Nanobody substitutions against molybdopterin synthase

The target is the catalytic subunit of molybdopterin synthase, an enzyme of molybdenum cofactor biosynthesis.

Target sequence: MPRIHVQVQTEPFDPTHESTLLLAGHPDVGAMASFVGLVRGDGGLCSMELEHYPGMTESMMTRIAESAVSRFGLLGCTIIHRVGRLTVGAPIVLVLCTAAHRGTAFAAVEFVMDWLKSRAPFWKKEEFSDGRIQWVQPREQDAHSLQRWEDGQGDSPGIASPSSPAPPSKAE

The site spans helices, strands and loops, mixing aromatic and methionine side chains with charged ones. The binder is a 116-residue nanobody.

Starting sequence: EVQLVESGGGQVETGGSLRLSCQASGSISSFLNIAWFRQRPGKEREFVATIIRGFEENTYGSSVKGRFTISRDNAKSTVYLQMNSLKPEDTAVYYCYAQRIGSRSWGQGTQVTVSS

Predicted structure:
């Protein structure tokens, strides 16, 4: 049975502990891929405050994990996302995907992160060293990243060619 | 900014049904997700149901799964919540929520009261 663990929490997570939990009792795992998102200090950023919609967030993250398991045949998927106040350098999100083969594991992590960034209902307030405060909106780039998964003829796995023919994703 | 207006609330007996509507001021075909939330007396707002663009099956809160159905009609720019087998615990203000690229919108809410 594929193992799915989804959590939203204020406390830091421990990737080594979570990896150990996800791997336990799964001798058929041939690869585990992971991603840790961090708070970057660009532009004088000091901290951020992350809010979410309890219930909705966890349910959406669960659906994303379930979709990744189904699409890629994963053996396990862990998604942990933090909320609350985070300072520069703090981990924000952990994604772990286990599969028989490395290419599958890497693709699944990318799939999960693309969906999280576009669909998960997090609100981010950024605080800067000069005292500025701003609320960040989801970026158009995040929505475009998802299009490769929605069309069913998705990404170029591995190395993307800059001149690859893309589906007509612009208004034409 | 999209405006959302809920309607269809009212009083109903235990075991009864209601259908809530959420009228959007513009097209809903491009929404990334649409949802219903509710706020029960003395409680925080809680998730009820969502349609997530790109997923075939809708997602429900555990307390309403099997009883409530979220749906949409793109031609009418309307989102629905069909509520069956209602219980007194379902008494709440129900809110429509929608997310687009760059924006999020909430409706004003509609009251649902389920009497014993």
């Amino acid at each position: 049975m594929p193992r799915i663990h989804v959590q939203v929490q204020t406390e830091p997570f421990d990737p080594t502990h979570e990896s150990t939990l996800l791997l336990a009792g799964h001798p058929d795992v041939g690869a585990m891929a992971s991603f840790v998102g961090l708070v970057r200090g660009d532009g004088g950023l000091c901290s951020m405050e992350l809010e979410h919609y309890p219930g909705m967030t966890e349910s959406m993250m669960t659906r994303i994990a379930e979709s990744a398991v189904s699409r890629f045949g994963l053996l396990g998927c862990t998604i942990i996302h933090r909320v609350g106040r985070l300072t520069v350098g703090a981990p924000i999100v952990l994604v772990l995907c286990t599969a028989a083969h490395r290419g599958t594991a890497f693709a699944a992590v990318e799939f999960v992160m693309d969906w999280l960034k576009s669909r998960a209902p997090f609100w981010k307030k950024e605080e800067f060293s000069d005292g500025r405060i701003q609320w960040v909106q989801p970026r158009e780039q995040d929505a475009h990243s998802l299009q490769r998964w929605e069309d069913g003829q998705g990404d170029s796995p591995g190395i993307a060619s800059p001149s690859s023919p893309a589906p007509p994703s612009k208004a034409e | 900014e999209v405006q959302l207006v809920e309607s269809g609330g009212g009083q109903v007996e235990t075991g009864g049904s209601l259908r809530l509507s959420c009228q959007a001021s513009g097209s809903i075909s491009s929404f990334l997700n649409i949802a219903w939330f509710r706020q029960r007396p003395g409680k925080e707002r809680e998730f009820v149901a969502t349609i997530i663009r790109g997923f075939e099956e809708n997602t429900y809160g555990s307390s309403v799964k099997g009883r409530f159905t979220i749906s949409r009609d793109n031609a009418k720019s309307t989102v629905y919540l069909q509520m069956n087998s209602l219980k007194p615990e379902d008494t709440a203000v129900y809110y429509c929520y929608a997310q687009r690229i760059g924006s999020r919108s909430w409706g004003q809410g509609t009251q649902v009261t389920v009497s014993s």

All structures and binding effects here are computed, not measured. Residues are numbered sequentially along each chain, not by an antibody scheme. Substitutions are always in the binder, and each mutant is compared with the reference, the best design so far.

1. In CDR1, Phe31 has no steady contact, while Asn33 rests on target Met56 and Met60 and hydrogen-bonds to the backbone of target Arg119. CDR3's Gln99 only grazes the target. Does binding get worse or better with Phe31Leu, Asn33Glu and Gln99Arg? Far worse, the prediction says. No reliable pose emerges. A charge beside the methionines may be costly, though no substitution is tested alone.

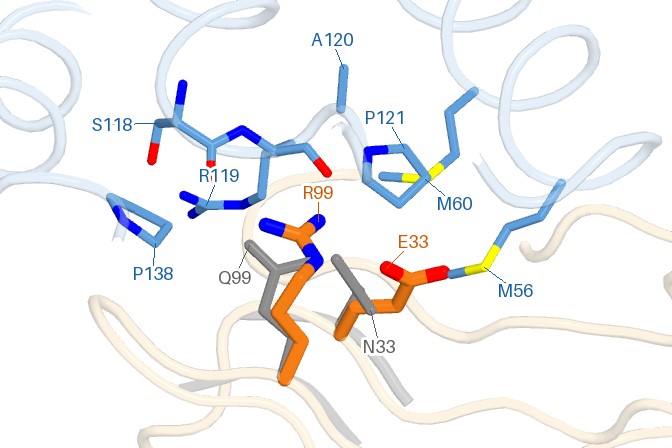
Gln99Arg and Asn33Glu overlaid on the reference pose near target Met56, Met60, Arg119 and Pro121, with old side chains gray, new ones orange and target residues blue. Dashes in these pictures mark polar contacts in a single prediction; the text goes by what most predictions agree on, which may be fewer bonds.

2. Leu32 in CDR1 touches target Arg119, Phe55 in CDR2 lies against target Arg63, Ile64 and Trp115, and Tyr97 in CDR3 meets target Tyr53 and Met56. Leu32Met, Phe55Tyr and Tyr97Gln: keep or toss? Toss; predicted binding falls sharply, with no dependable placement. Added polarity at two largely hydrophobic contacts could be responsible.

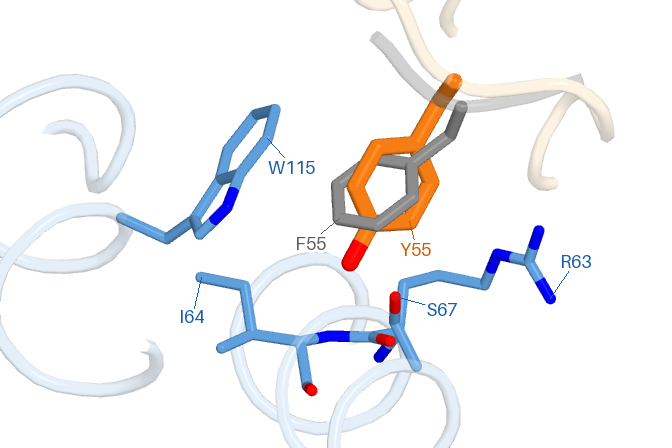
Phe55Tyr overlaid on the reference pose beside target Arg63, Ile64 and Trp115.

3. Leu32 touches target Arg119, CDR2's Glu57 hydrogen-bonds through its backbone to target Arg63, and CDR3's Ser103 brushes target Gln137. Are Leu32Gln, Glu57Trp and Ser103Gln harmful or helpful? Helpful, as modelled, and this mutant becomes the reference. The pose shifts: Trp57 covers target Arg63, Ile64 and Ser67, Gln32 meets target Pro138, and Gln103 skims target Trp123. Binder Thr59 gains a hydrogen bond to target Ser59, while Asn33 loses its bond to target Arg119. The broad indole plausibly suits the helix surface, but the credit is shared.

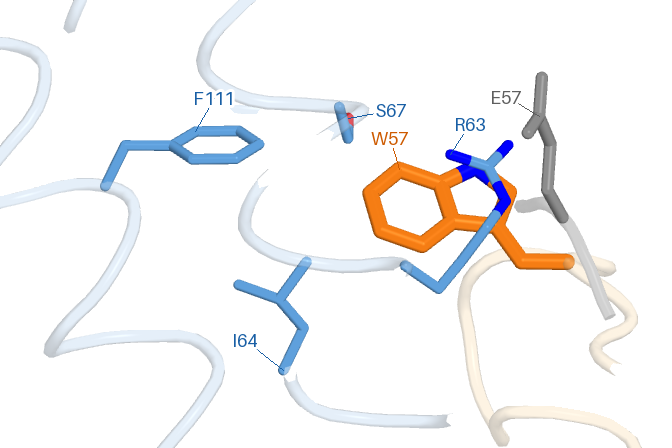
Glu57Trp beside target Arg63, Ile64 and Ser67, with the old binder overlaid on the new pose.

4. Gln32 now contacts target Pro138, and Gln99 contacts target Trp123. With Gln32Tyr and Gln99Ile, should we expect improvement? No, expect a steep decline. The model cannot place this mutant with confidence. A ring and a branched side chain may fit poorly where flexible amides sat.

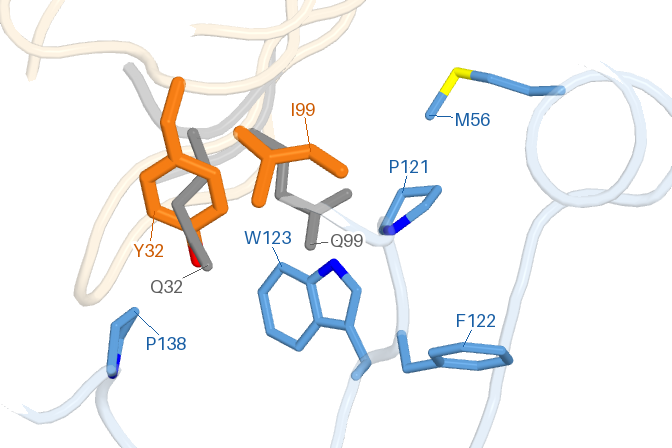
Gln32Tyr and Gln99Ile overlaid on the reference pose near target Pro121, Trp123 and Pro138.

5. Phe55 sits against target Phe111 and Trp115, while CDR3's Arg104 pairs with target Glu51 and leans on target Trp123. Is binding worse or better with Phe55Gly and Arg104Gly? Much worse, by prediction, and no convincing pose remains. Glycine offers neither aromatic packing nor a salt bridge, and either loss might explain it.

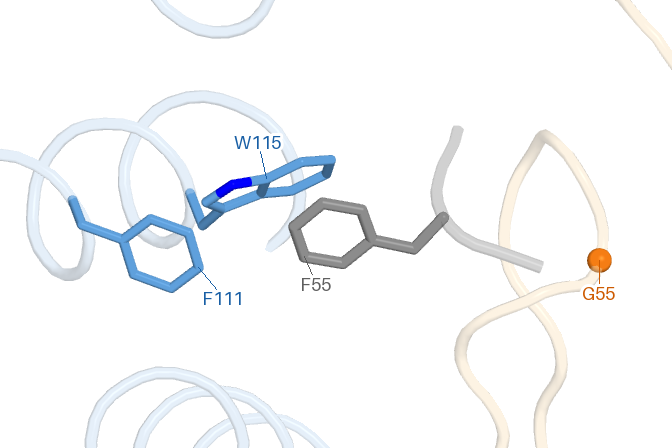
Phe55Gly overlaid on the reference pose beside target Phe111 and Trp115.

6. Asn33 touches target Met56. In CDR2, Ile52 contacts target Met60, Arg63 and Arg119, and Thr59 hydrogen-bonds to target Ser59 while touching Met60 and Arg63. Keep or toss Asn33Ser, Ile52Phe and Thr59Ser? Toss; computed binding worsens. In a shifted pose, Ser33 hardly reaches target Met56, Phe52 keeps only Met60, and binder Ser59 keeps only target Ser59. Binder Arg53 also loses its backbone bond to target Arg119. Looser packing is a likely cause.

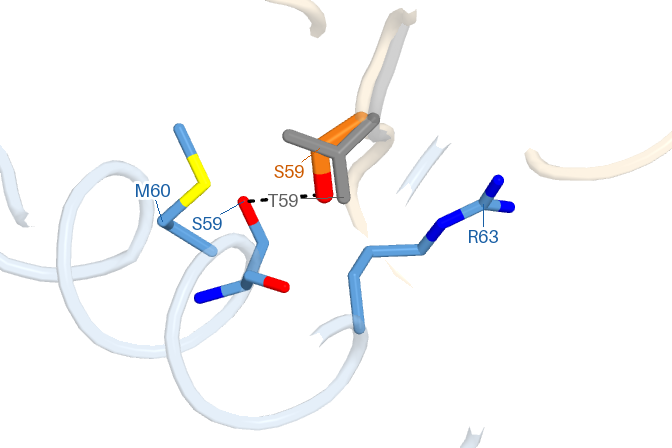
Thr59Ser beside target Ser59, Met60 and Arg63, with the old binder overlaid on the new pose.

7. CDR3's Ile101 rests on target Gln137, and Arg104 engages target Glu51 and Trp123. Do Ile101Lys and Arg104Asn harm or help? They harm greatly, the model suggests, leaving no trustworthy pose. Short, neutral asparagine cannot form the salt bridge, although the lysine may contribute too.

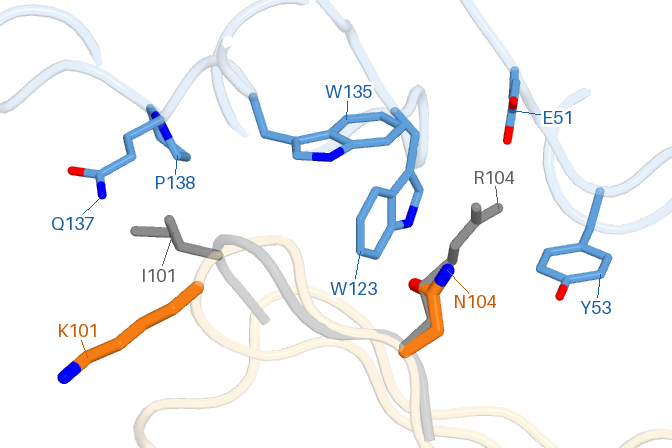
Arg104Asn and Ile101Lys overlaid on the reference pose near target Glu51, Trp123 and Gln137.

8. Neither Ile34 in CDR1 nor Glu56 in CDR2 contacts the target steadily. Should Ile34Leu and Glu56Pro improve the binder? Yes, a large improvement is expected, and both enter the reference. Leu34 stays off the interface, but Pro56 settles against target Trp115. Nearby, Ile52 gains target Pro121, Phe55 gains target Met60, and Gly54's backbone bonds to target Arg119. Proline may stiffen CDR2 in a useful shape, though an indirect effect of Leu34 remains possible.

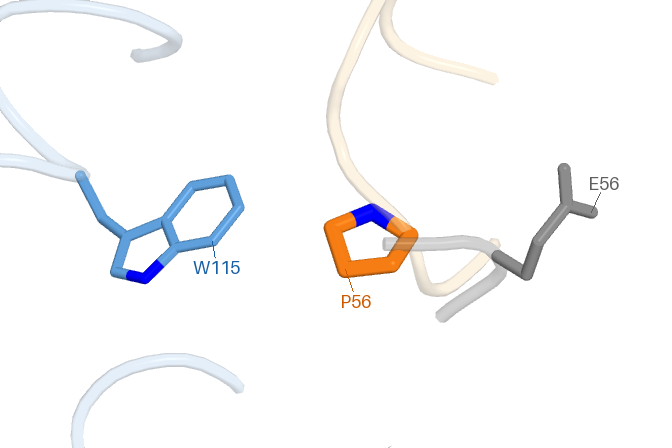
Glu56Pro beside target Trp115.

9. Asn33 contacts target Met56, and CDR3's Gly102 grazes target Trp123 and Trp135. Will binding be worse or better with Asn33Leu and Gly102Tyr? Far worse, computationally. Leu33 adds target Pro121, but Tyr102 finds no steady partner, and Gln99 loses a hydrogen bond to the backbone of target Phe122. The extra bulk may unsettle CDR3.

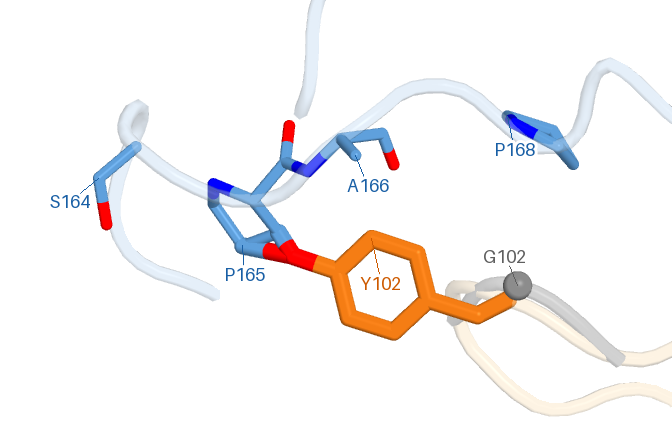
Gly102Tyr near target Ser164, Pro165, Ala166 and Pro168, with the old binder overlaid on the new pose.

10. Ile52 touches target Met60, Arg119 and Pro121, Tyr97 meets target Tyr53, and Gly102 skims the two tryptophans. Ile52Pro, Tyr97Val and Gly102Ala: keep or toss? Toss; predicted binding weakens. Pro52 retains only target Met60, and Val97 scarcely reaches target Tyr53. These losses seem to outweigh gains such as Ala102 meeting target Trp135.

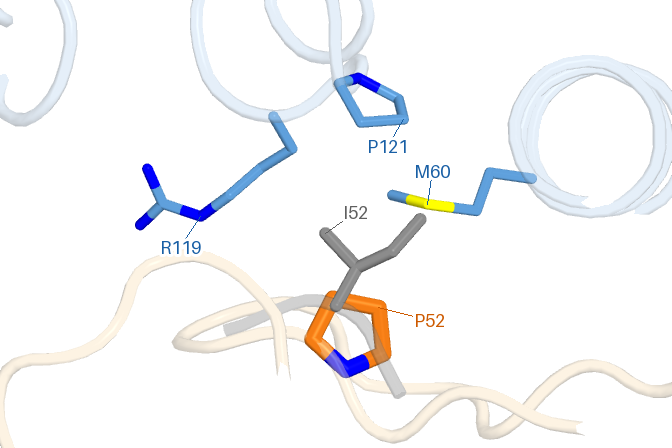
Ile52Pro near target Met60, Arg119 and Pro121.

11. Gly54 bonds through its backbone to target Arg119, and Arg104 holds target Glu51 and Trp123. Are Gly54Arg and Arg104Lys harmful or helpful? Harmful, according to the model. Both retain those interactions and add packing, Arg54 on target Arg119 and Lys104 on target Tyr53, though Gln99 loses its bond to target Phe122. The contacts do not clearly explain the decline.

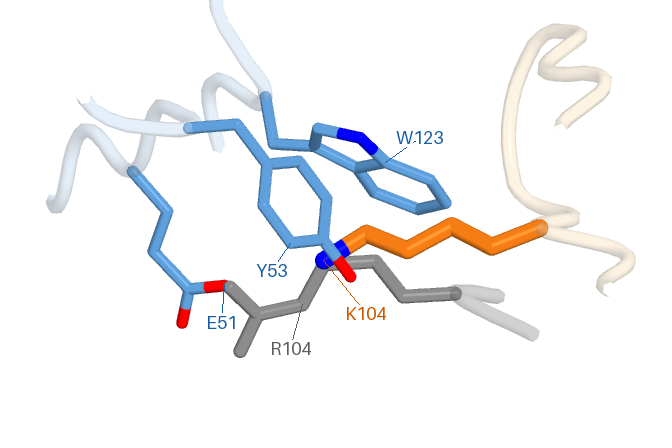
Arg104Lys beside target Glu51, Tyr53 and Trp123.

12. Phe55 nestles among target Met60, Arg63, Ile64, Trp115 and Arg119, and Ile101 lies along target Trp135 through Pro138. Should we expect a gain from Phe55His and Ile101Leu? No, expect a large drop, with no credible pose. Smaller, more polar histidine probably suits this hydrophobic patch poorly, although the leucine cannot be cleared.

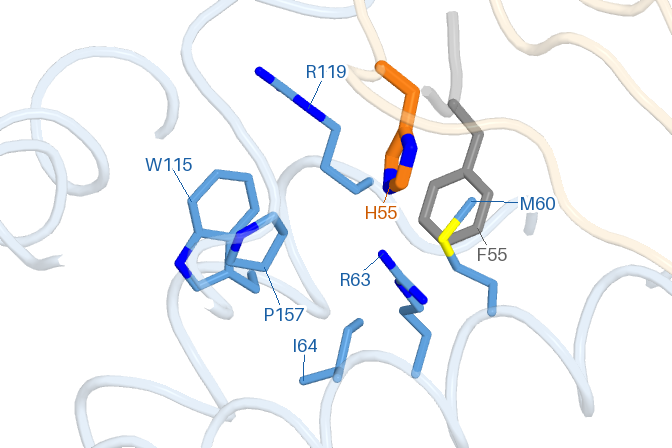
Phe55His among target Met60, Arg63, Ile64, Trp115 and Arg119.

13. Ile101 spans target Trp135 through Pro138, while Gln103 just brushes target Trp123. Does binding get worse or better with Ile101Ala and Gln103Phe? Better, the calculation indicates, making this the reference. Ala101 keeps target Trp135 and Gln137, Phe103 still only brushes Trp123, and Gln99 gains a hydrogen bond to the backbone of target Pro121. A smaller residue at 101 may let CDR3 seat more comfortably, but neither substitution is isolated.

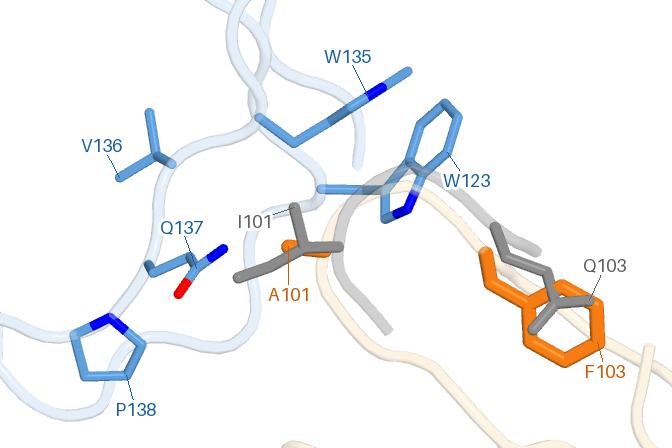
Ile101Ala and Gln103Phe near target Trp123, Trp135, Gln137 and Pro138.

14. CDR1's Ser29 has no steady partner, Asn33 touches target Met56, and Pro56 rests on target Trp115. Keep or toss Ser29Arg, Asn33Met and Pro56Met? Toss; modelled binding deteriorates greatly. Met33 adds target Pro121, but Arg29 and binder Met56 make no lasting contact. The pose shifts, parting framework Phe37 from target Met56 and breaking Thr59's hydrogen bond. Losing proline's rigidity or crowding position 33 could be responsible.

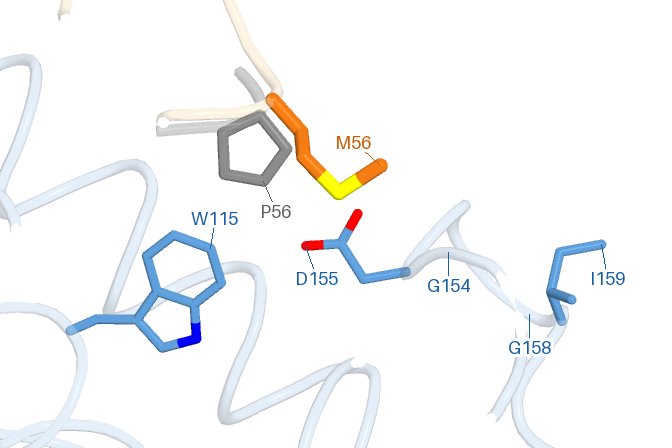
Pro56Met near target Trp115, Gly154, Asp155, Gly158 and Ile159.

15. Ile52 contacts target Met60, Arg119 and Pro121, and Gly102 lightly touches target Trp123 and Trp135. Do Ile52Phe and Gly102Ser harm or help? They do considerable harm, by prediction. Phe52 trades target Arg119 for Trp123, and Ser102 meets Trp135. As the pose shifts, Gln32 and framework Phe37 and Phe47 each lose a contact. The larger ring may push the binder out of position.

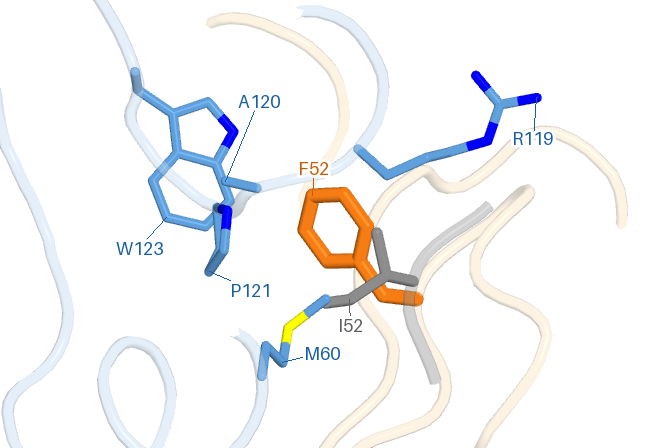
Ile52Phe near target Met60, Arg119, Pro121 and Trp123.

The overall best is mutant 13, predicted to bind far better than the start. It carries Leu32Gln, Ile34Leu, Glu56Pro, Glu57Trp, Ile101Ala and Ser103Phe.

Final sequence: EVQLVESGGGQVETGGSLRLSCQASGSISSFQNLAWFRQRPGKEREFVATIIRGFPWNTYGSSVKGRFTISRDNAKSTVYLQMNSLKPEDTAVYYCYAQRAGFRSWGQGTQVTVSS

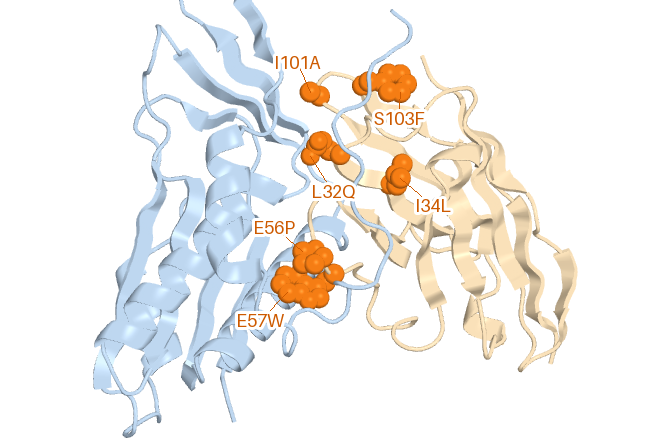
The final complex, with the target pale blue, the binder pale orange and side chains differing from the start as orange spheres.

What does this target want from a binder? Since substitutions always come in groups, the lessons for single positions are inferences. The predictions favor hydrophobic CDR2 packing: branched Ile52 against target Met60 and Pro121, Phe55 and rigid Pro56 against target Trp115, and broad Trp57 over target Arg63 and Ser67. Hydrogen bonds complement this, from the backbones of Arg53 and Gly54 to target Arg119, and from Thr59 to target Ser59.

Around target Tyr53 and Met56, they favor the aromatics Phe37, Phe47, Tyr97 and Trp106, with compact Asn33 alongside. In CDR3, they favor Gln99 bonding to the target backbone, small residues at 101 and 102, and Arg104 pairing with target Glu51.

They disfavor a polar ring or glycine at 55, phenylalanine or proline at 52, and the replacements tried for Asn33, Gly102 and Arg104. An extra contact appears to be worth little when it disturbs those already in place.